The surface our binder covered, on pyridoxamine 5'-phosphate oxidase, was a mixed one: an oily stretch of strand and loop, an exposed tryptophan, and a generous scatter of lysines and arginines around them. The binder was a small protein of two main helices joined by a loop. Everything I'll say about structure or outcome is a model's prediction; none of it was measured in an experiment.

The target chain was this: MSWRDLEAGAPDLAREGWARFARTKVALLGTIRQDGSPRISPIEPYIIAGELVVGVMPSPKLDDLRRDPRCVLHSSVSDIDGSEGEFKVHARAMRTDDPALLNADGTWWAGREPDRVGVFSVEIDEAVLITWSTDQARMTTSRWSRAAGHREATRTYP
And the binder started out as: MKTELEKEQEEFIKENLEMIDERMEHIKENGQVKDVDDYEYLYSLFYNDMEDDFYEIFGKDID

Predicted starting complex, target first:
Amino acid sequence: MSWRDLEAGAPDLAREGWARFARTKVALLGTIRQDGSPRISPIEPYIIAGELVVGVMPSPKLDDLRRDPRCVLHSSVSDIDGSEGEFKVHARAMRTDDPALLNADGTWWAGREPDRVGVFSVEIDEAVLITWSTDQARMTTSRWSRAAGHREATRTYP
Amino acid sequence: MKTELEKEQEEFIKENLEMIDERMEHIKENGQVKDVDDYEYLYSLFYNDMEDDFYEIFGKDID
């Protein structure tokens, strides 16, 4: 599903999730190396024309995505107590040649030669927002997927 | 005299440093860099990523 689909299906989750990606503009991208082991890399997520988009320079992570599109984007985590919460999407990064995404204003890749950057539309399989209050010992997990829809659960944590 | 491999390594570093600068400019323009410490931290994330990529591609650290 696209980011637009997430906004339609779970608007509060989408808003709170984007706020966490946007706080530093840099998220953590998880990809699958040739031997099946994980790779984590810094990447800037964008929302362009209702799509979640990343641009990737020639690199081992670009090779990972060409071979296996499965990925995760996770928000940056800086608070030791977890008060900022976390947002992640389990996804498939699909390479795109759509001129609207390749030339979008405000991206670092706009106007660059197509062979110098891989631009990927992130097809979201599941979005997850985790928030919690340490003073109330409660953790809320909000999820959205096409199959299950929007689901939310709160539990005592620790 | 530089070998073809040494030229590739130098070009990789040059291209990546140019792109790190460009990516940092876009982050600055979008208002998420509050001070010098934030800039240096974010720059280091991209720089370290380049170093890790270089090592995987070429089997050695950047000089």
């Amino acid at each position: 599903m696209s980011w637009r689909d997430l906004e339609a299906g779970a608007p509060d989750l989408a808003r709170e999730g984007w706020a966490r990606f946007a706080r530093t503009k840099v998220a953590l991208l998880g990809t699958i190396r040739q031997d099946g082991s994980p790779r984590i890399s810094p990447i800037e997520p964008y929302i362009i024309a209702g799509e979640l988009v990343v641009g990737v320079m020639p690199s081992p992570k670009l090779d990972d995505l060409r071979r296996d599109p499965r990925c995760v984007l996770h928000s940056s985590v800086s608070d030791i107590d977890g008060s900022e919460g976390e947002f992640k999407v389990h996804a498939r990064a699909m390479r795109t040649d759509d001129p609207a995404l390749l030339n979008a204003d405000g991206t670092w890749w706009a106007g660059r030669e197509p062979d110098r950057v891989g631009v990927f539309s992130v097809e979201i399989d599941e979005a997850v927002l985790i928030t919690w209050s340490t003073d109330q010992a409660r953790m809320t997990t909000s999820r959205w997927s096409r199959a299950a829809g929007h689901r939310e659960a709160t539990r005592t944590y620790p | 005299m530089k070998t073809e491999l040494e030229k590739e390594q130098e070009e990789f570093i040059k291209e990546n440093l140019e792109m790190i600068d460009e990516r940092m400019e876009h982050i600055k323009e979008n208002g998420q860099v509050k001070d010098v410490d934030d800039y240096e931290y974010l720059y280091s994330l991209f720089y370290n990523d380049m170093e890790d990529d270089f090592y995987e591609i070429f089997g050695k650290d950047i000089d």

In the starting model, the binder's helix 1 ran past the target's Trp108, Arg112 and Arg116, with Met19 and His26 among its contacts. Helix 2 set Leu42, Leu45 and Phe46 against the target's Val26 and Pro42, then placed Asp49, Asp53 and Glu56 among basic residues: Lys61, Arg33 and Arg39. That was the first running best. As we go, try to guess each outcome before I give it.

Trial 1 carried two edits, Glu15 to Asn and Asp53 to Lys. Glu15, on helix 1, had a salt bridge with the target's Arg116; Asp53, on helix 2, had one with Lys61 and also rested on Pro60. The predicted binding verdict for the pair: much worsened, so the starting design stayed the running best. The model could not settle on a pose, leaving no new contacts to read. A likely reason is charge: one edit removed a negative group facing an arginine, and the other put a lysine where a lysine was waiting.

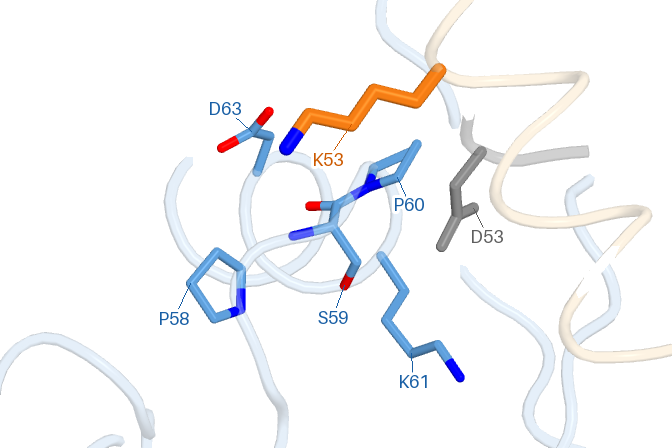
Asp53 to Lys in the binder, old side chain gray and new one orange, near the target's Pro60 and Lys61 in blue. In every panel, a dashed line is a polar contact in that particular model; the text counts only contacts that most of the models share.

Trial 2 brought His26 to Phe on helix 1 and Leu42 to Ile on helix 2. His26 had lain against the target's Gly106, Thr107 and Trp108, and Leu42 against Val26. Next to the running best, this variant was predicted to bind about equally well, and the running best was kept. Phe26 held all three of the old contacts, while Ile42 only grazed Thr24 and Val26. Presumably one flat aromatic ring could stand in for another beside Trp108.

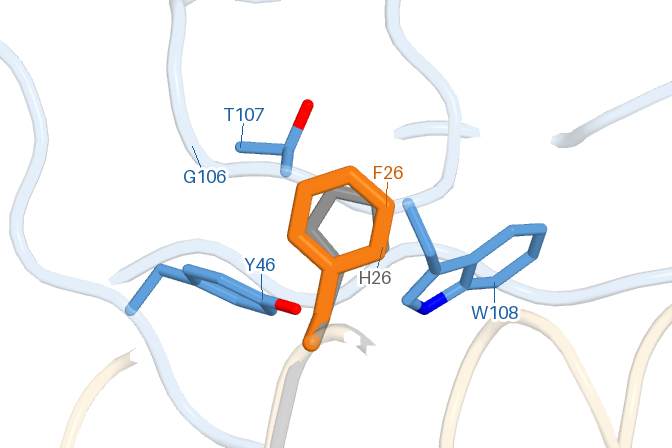
His26 to Phe in the binder, beside the target's Gly106, Thr107 and Trp108.

Trial 3 paired Met19 to Lys with Asn30 to Leu, both on helix 1. Met19 had nestled among the target's Met57, Trp108 and Arg112; Asn30 had made only light contact with Lys25 and Gly106. Under this variant, interaction with the target was predicted to be strongly disfavoured, and the running best stood. Leu30 did settle on Gly106, but Lys19 kept only Met57 and sat near Arg112 and Arg116. Like charges crowding together there are a plausible cause. Leu42 and Phe46 also lost their contact with Val26.

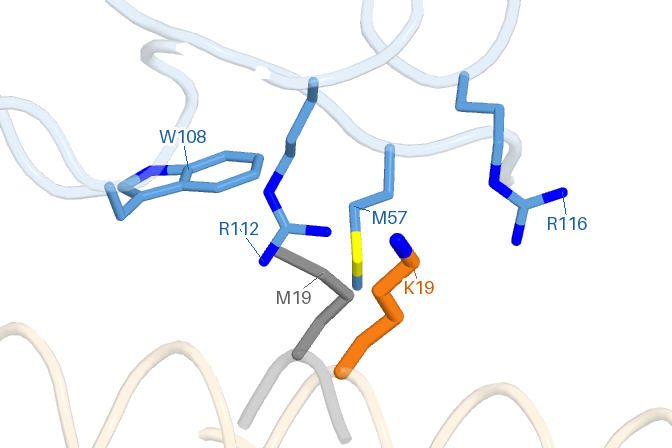
Met19 to Lys in the binder, with the target's Met57, Trp108, Arg112 and Arg116.

Trial 4 changed Gln32 to His in the loop after helix 1, and Asp49 to Trp on helix 2. Gln32's side chain had hydrogen-bonded to the backbone of the target's Ala22 and lain on Lys25. Asp49 had touched Pro42 and paired with Lys61. Predicted binding strength seemed much lower than for the running best, which remained in place. No trustworthy pose came back, so the contacts can't divide the blame. Losing the negative charge opposite Lys61 probably hurt.

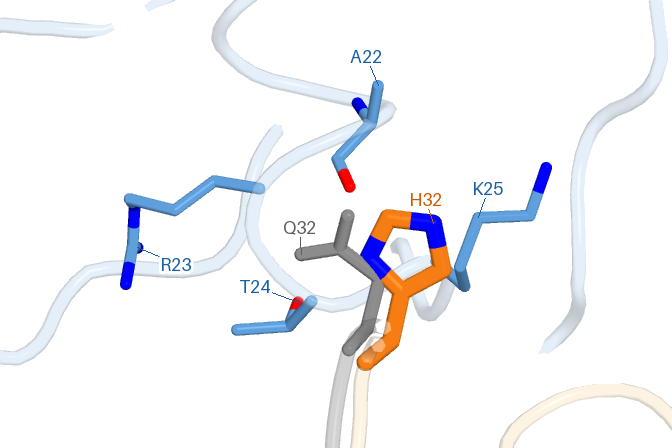
Gln32 to His in the binder, laid onto the earlier design's pose, near the target's Ala22 and Lys25.

Trial 5 returned to two positions we have met, with Met19 to Ser and Asp53 to Thr. Met19 still had its contacts with Met57, Trp108 and Arg112, and Asp53 its bridge to Lys61 and its place on Pro60. The predicted call was worse, and by a large margin; nothing was carried forward. Again the model gave no pose to rely on. Serine is small and polar where methionine was long and oily, and threonine has no charge to offer Lys61, so either edit could have contributed.

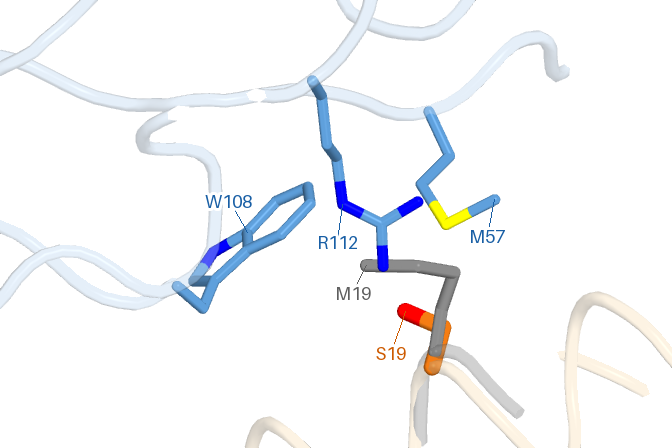
Met19 to Ser in the binder, near the target's Met57, Trp108 and Arg112.

Trial 6 combined Arg23 to Gly on helix 1 with Phe46 to Glu on helix 2. The binder's Arg23 had lain on Trp108 and formed a salt bridge with the target's Glu44. Phe46 had covered Val26, Pro42 and Glu44. The binding verdict was predicted to be much worsened, and the running best was unchanged. With the pose unresolved, the inference rests on chemistry alone: Glu44 lost a positive partner, and a second acid arrived close to it.

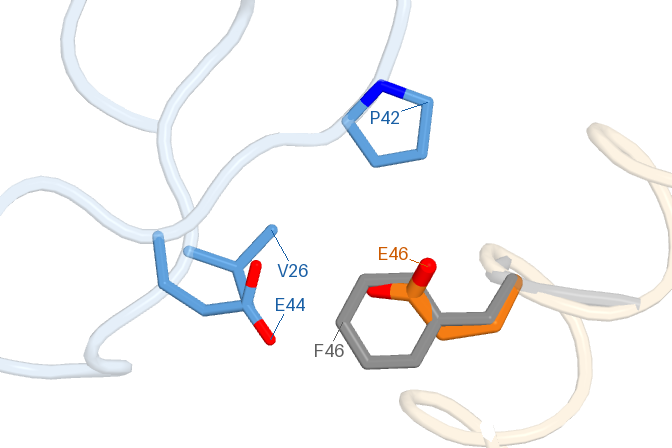
Phe46 to Glu in the binder, laid onto the earlier design's pose, near the target's Val26, Pro42 and Glu44.

Trial 7 held Met19 to Gln and Leu45 to Phe. Met19's neighbours were Met57, Trp108 and Arg112, as before, and Leu45, on helix 2, had rested on Pro42. Next to the running best, this variant was predicted to bind worse, though not drastically so, and it was set aside. Phe45 kept Pro42. Gln19 kept Met57 and gained a hydrogen bond to Arg112, but gave up Trp108. One polar bond may not have repaid that lost oily contact.

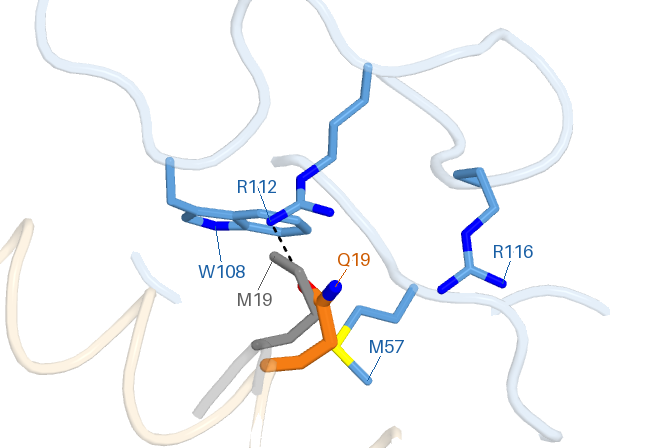
Met19 to Gln in the binder, with the target's Met57, Trp108 and Arg112.

Trial 8 put leucine at two places on helix 2: Phe46 to Leu and Asp53 to Leu. Phe46 had spanned Val26, Pro42 and Glu44, while Asp53 had served Lys61 and Pro60. Under this variant, interaction was predicted to be strongly disfavoured, and the running best held. The model placed it nowhere with confidence. Leucine is oily but smaller than phenylalanine and has no ring, and at 53 it left Lys61 without its acid. Which mattered more, the trial can't say.

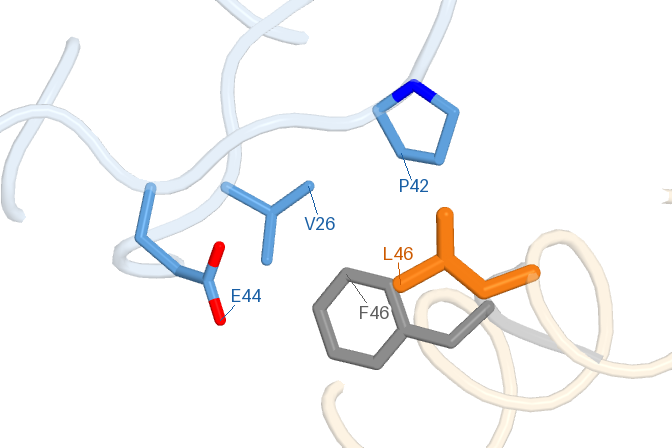
Phe46 to Leu in the binder, laid onto the earlier design's pose, near the target's Val26, Pro42 and Glu44.

Trial 9 took away two acids from helix 2, with Asp49 to Ala and Asp53 to Met. Both aspartates had paired with the target's Lys61, one resting on Pro42 and the other on Pro60. Predicted binding strength seemed far lower than for the running best, so the start was still the design to beat. No dependable pose emerged. The likeliest reading is that Lys61 was left with neither of its negative partners.

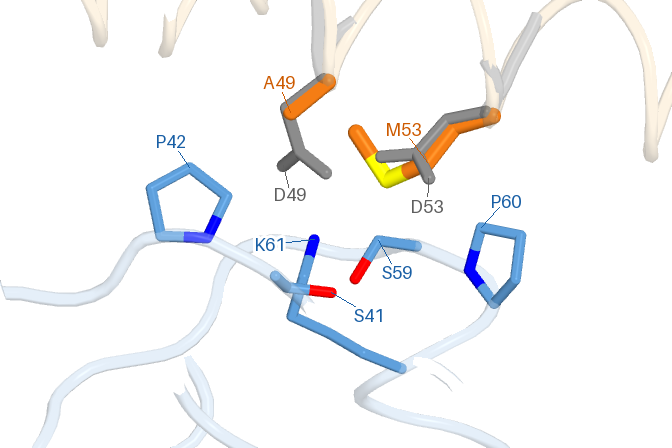
Asp49 to Ala and Asp53 to Met in the binder, laid onto the earlier design's pose, near the target's Pro42, Pro60 and Lys61.

Trial 10 went back to the loop with Gln32 to Gly, and altered the last residue, Asp63 to Gln. Gln32 had its hydrogen bond to the backbone of Ala22 and its contact with Lys25; Asp63 had touched nothing steadily. The predicted call was better, and this variant became the running best. Gly32 only brushed Arg23, Thr24 and Lys25 of the target, and Gln63 still touched nothing. Asn30's backbone now hydrogen-bonded to Lys25, though Phe46 lost Val26. That new bond may have helped, but the contacts don't fully explain the gain.

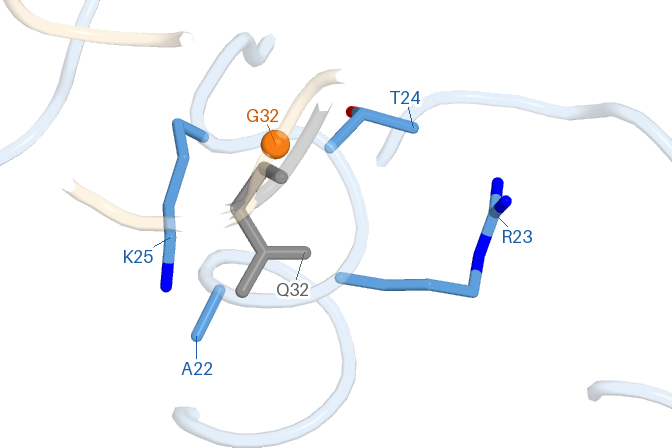
Gln32 to Gly in the binder, near the target's Ala22, Arg23, Thr24 and Lys25.

Trial 11, built on that new design, carried Glu22 to Asn on helix 1 and Phe46 to Trp on helix 2. Glu22 by now only skimmed Trp108, and Phe46 lay on Pro42 and Glu44. The predicted binding verdict was much worsened, and the trial 10 design stayed in front. Yet Asn22 hydrogen-bonded to the backbone of Trp108, and Trp46 reached Val26, Pro42, Ile43 and Glu44. One possible cause is the bulk of the tryptophan disturbing its surroundings, since His26 lost its contact with Trp108.

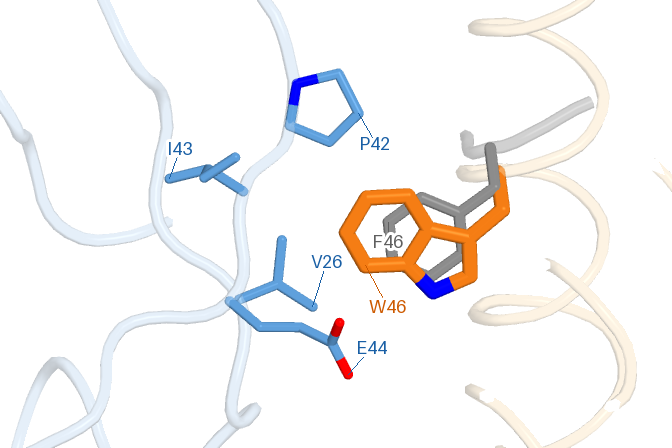
Phe46 to Trp in the binder, near the target's Val26, Pro42, Ile43 and Glu44.

Trial 12 made two edits on helix 1, Ile27 to Val and Asn30 to Gln. Ile27 had touched Lys25 and Glu44, and Asn30 had its backbone bond to Lys25. Next to the running best, this variant was predicted to bind better, and it took over that place. Val27 lay on Lys25 and Val26. Gln30 lay on Lys25, its side chain hydrogen-bonding to the backbone of Gly106, and Phe46 regained Val26. The longer polar side chain at 30 probably helped, though the two edits were never separated.

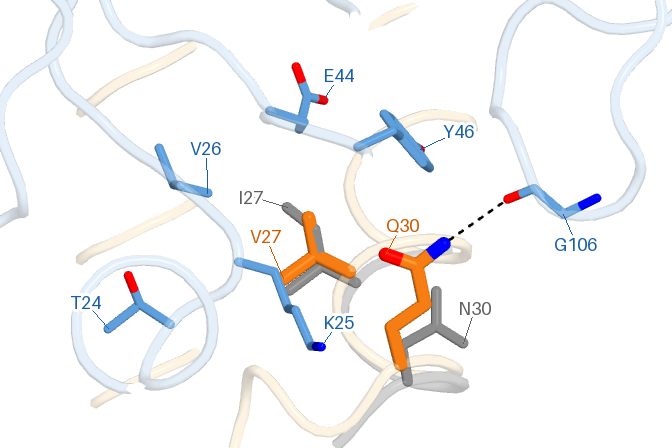
Ile27 to Val and Asn30 to Gln in the binder, near the target's Lys25, Val26 and Gly106.

Trial 13 changed Gly32 to Glu in the loop and Leu45 to Gln on helix 2. Gly32 had only brushed target residues 23 to 25, and Leu45 sat on Pro42. Under this variant, interaction was predicted to be strongly disfavoured; the trial 12 design remained the running best. Glu32 found no steady partner, and Gln45 merely skimmed Val26 and Pro42. Val27 lost Val26, and Gln30 lost its bond to Gly106. A polar side chain on an oily patch is one likely fault.

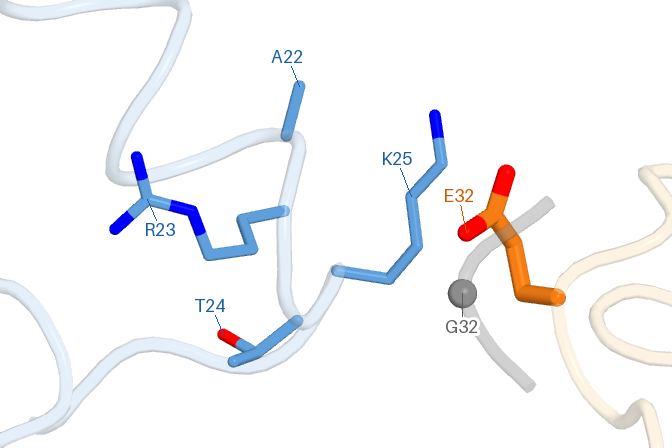
Gly32 to Glu in the binder, near the target's Arg23, Thr24 and Lys25.

Trial 14 had Met19 to Leu and Glu22 to Lys, both on helix 1. Met19 still held Met57, Trp108 and Arg112, while Glu22 made only passing contact with Trp108 and Arg112. Predicted binding strength seemed lower than for the running best, which was retained. Leu19 kept Met57 and Trp108 but lost Arg112, and Lys22 lay on Trp108. A new positive charge in a neighbourhood already holding Arg112 may have been unwelcome.

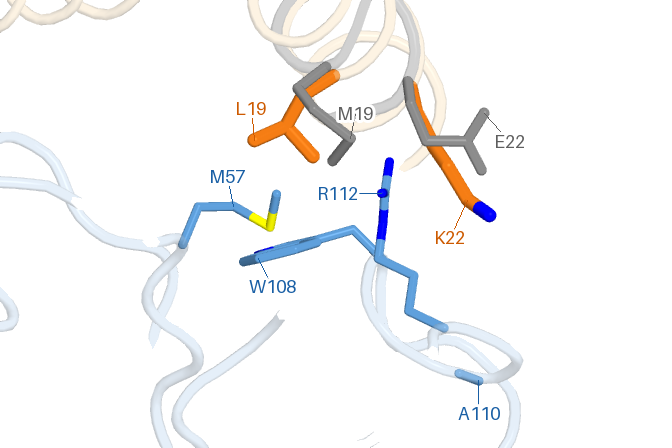
Met19 to Leu and Glu22 to Lys in the binder, near the target's Met57, Trp108 and Arg112.

Trial 15 edited Glu22 to Val, and Lys34 to Arg in the loop. Glu22 was still making that passing contact with Trp108 and Arg112, and Lys34 had no steady contact. The predicted call was better, and this became the running best. Val22 touched the target as lightly as before. Arg34 lay against the target's Arg23 despite their like charges, and the binder's Asp38 gained a salt bridge with that same arginine. The new bridge may account for part of the gain.

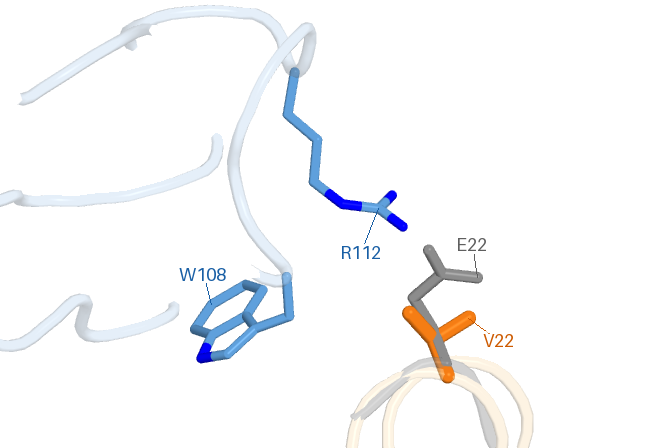
Glu22 to Val in the binder, near the target's Trp108 and Arg112.

Trial 16 joined His26 to Leu with Arg34 to Tyr. His26 now hydrogen-bonded through its side chain to the backbone of Gly106 and lay on Trp108; Arg34 had its contact with the target's Arg23. The predicted binding verdict was much worsened, and the trial 15 design stayed on. Leu26 touched Gly106, Thr107 and Trp108, but Tyr34 touched nothing steadily, and Asp38 lost its bridge. Glu15 even gained one with Arg112. These contacts don't account for so large a fall.

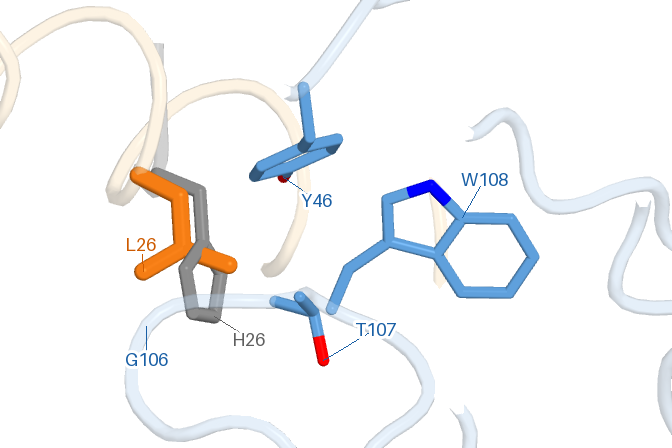
His26 to Leu in the binder, near the target's Gly106, Thr107 and Trp108.

Trial 17 tested His26 to Lys with Leu42 to Arg. His26 had the same bond to Gly106 and contact with Trp108, and Leu42 lay on Thr24 and Val26. Next to the running best, this variant was predicted to bind about equally well, so it was not carried forward. Lys26 lay on Gly106, Thr107 and Trp108. Arg42 kept Thr24 and Val26 although it sat near the target's Arg23, and Asp38 again lost its bridge. Both long side chains kept plenty of contact, which may have balanced the losses.

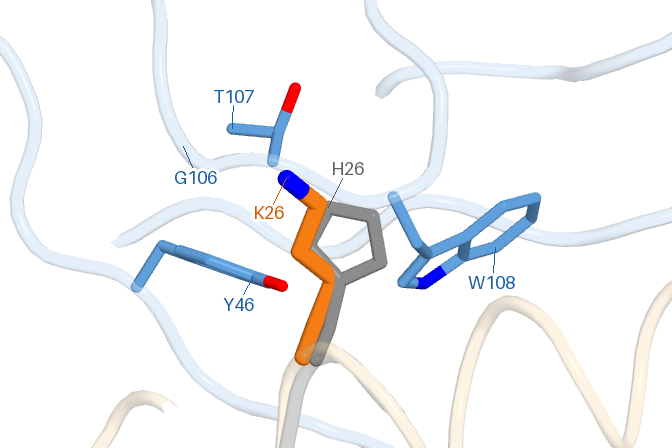
His26 to Lys in the binder, near the target's Gly106, Thr107 and Trp108.

That was the last trial, and the trial 15 design finished as the overall best, predicted to bind far better than the start. It carried Glu22 to Val, Ile27 to Val, Asn30 to Gln, Gln32 to Gly, Lys34 to Arg and Asp63 to Gln.

The final binder read: MKTELEKEQEEFIKENLEMIDVRMEHVKEQGGVRDVDDYEYLYSLFYNDMEDDFYEIFGKDIQ

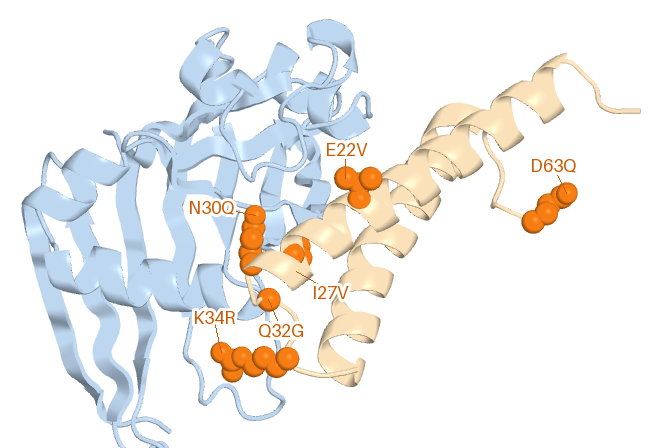
The whole final complex, target pale blue and binder pale orange, with the side chains that differ from the start shown as orange spheres.

So what did this target seem to want? The predictions favoured acids on helix 2 facing its basic residues. Asp49 and Asp53 shared Lys61, and every variant that replaced either one fell far behind, though always with a second edit alongside. Glu56, never edited, bridged Arg33 and Arg39 in the final model.

They also favoured an oily face over Val26 and Pro42. Phe46 looked the most demanding: glutamate, leucine and tryptophan there all came with large predicted losses, again in company. Leu45 was best left oily, and although phenylalanine there kept its contact, that trial still lost ground. Position 42 was more forgiving, accepting isoleucine or even arginine without a clear change.

On helix 1, Met19 suited the pocket of Met57, Trp108 and Arg112 better than lysine, serine, glutamine or leucine, each tried with a partner edit. Arg23 matched Glu44 in charge, and its one replacement, by glycine, fell in a poor pair. Position 26 took histidine, phenylalanine or lysine; leucine appeared only in a losing pair. Gln30 offered a useful polar reach to Gly106, and valine at 22 did well where asparagine and lysine had not, though no trial isolated it. In the loop, glycine at 32 belonged to a winning pair, while histidine and glutamate belonged to losing ones.

What the predictions advise against, then, is adding positive charge beside Arg112, Arg116 or Lys61, stripping the acids from helix 2, or breaking up the oily patch around Phe46. Because the edits came in pairs, treat each single-position lesson as a good guess to test alone.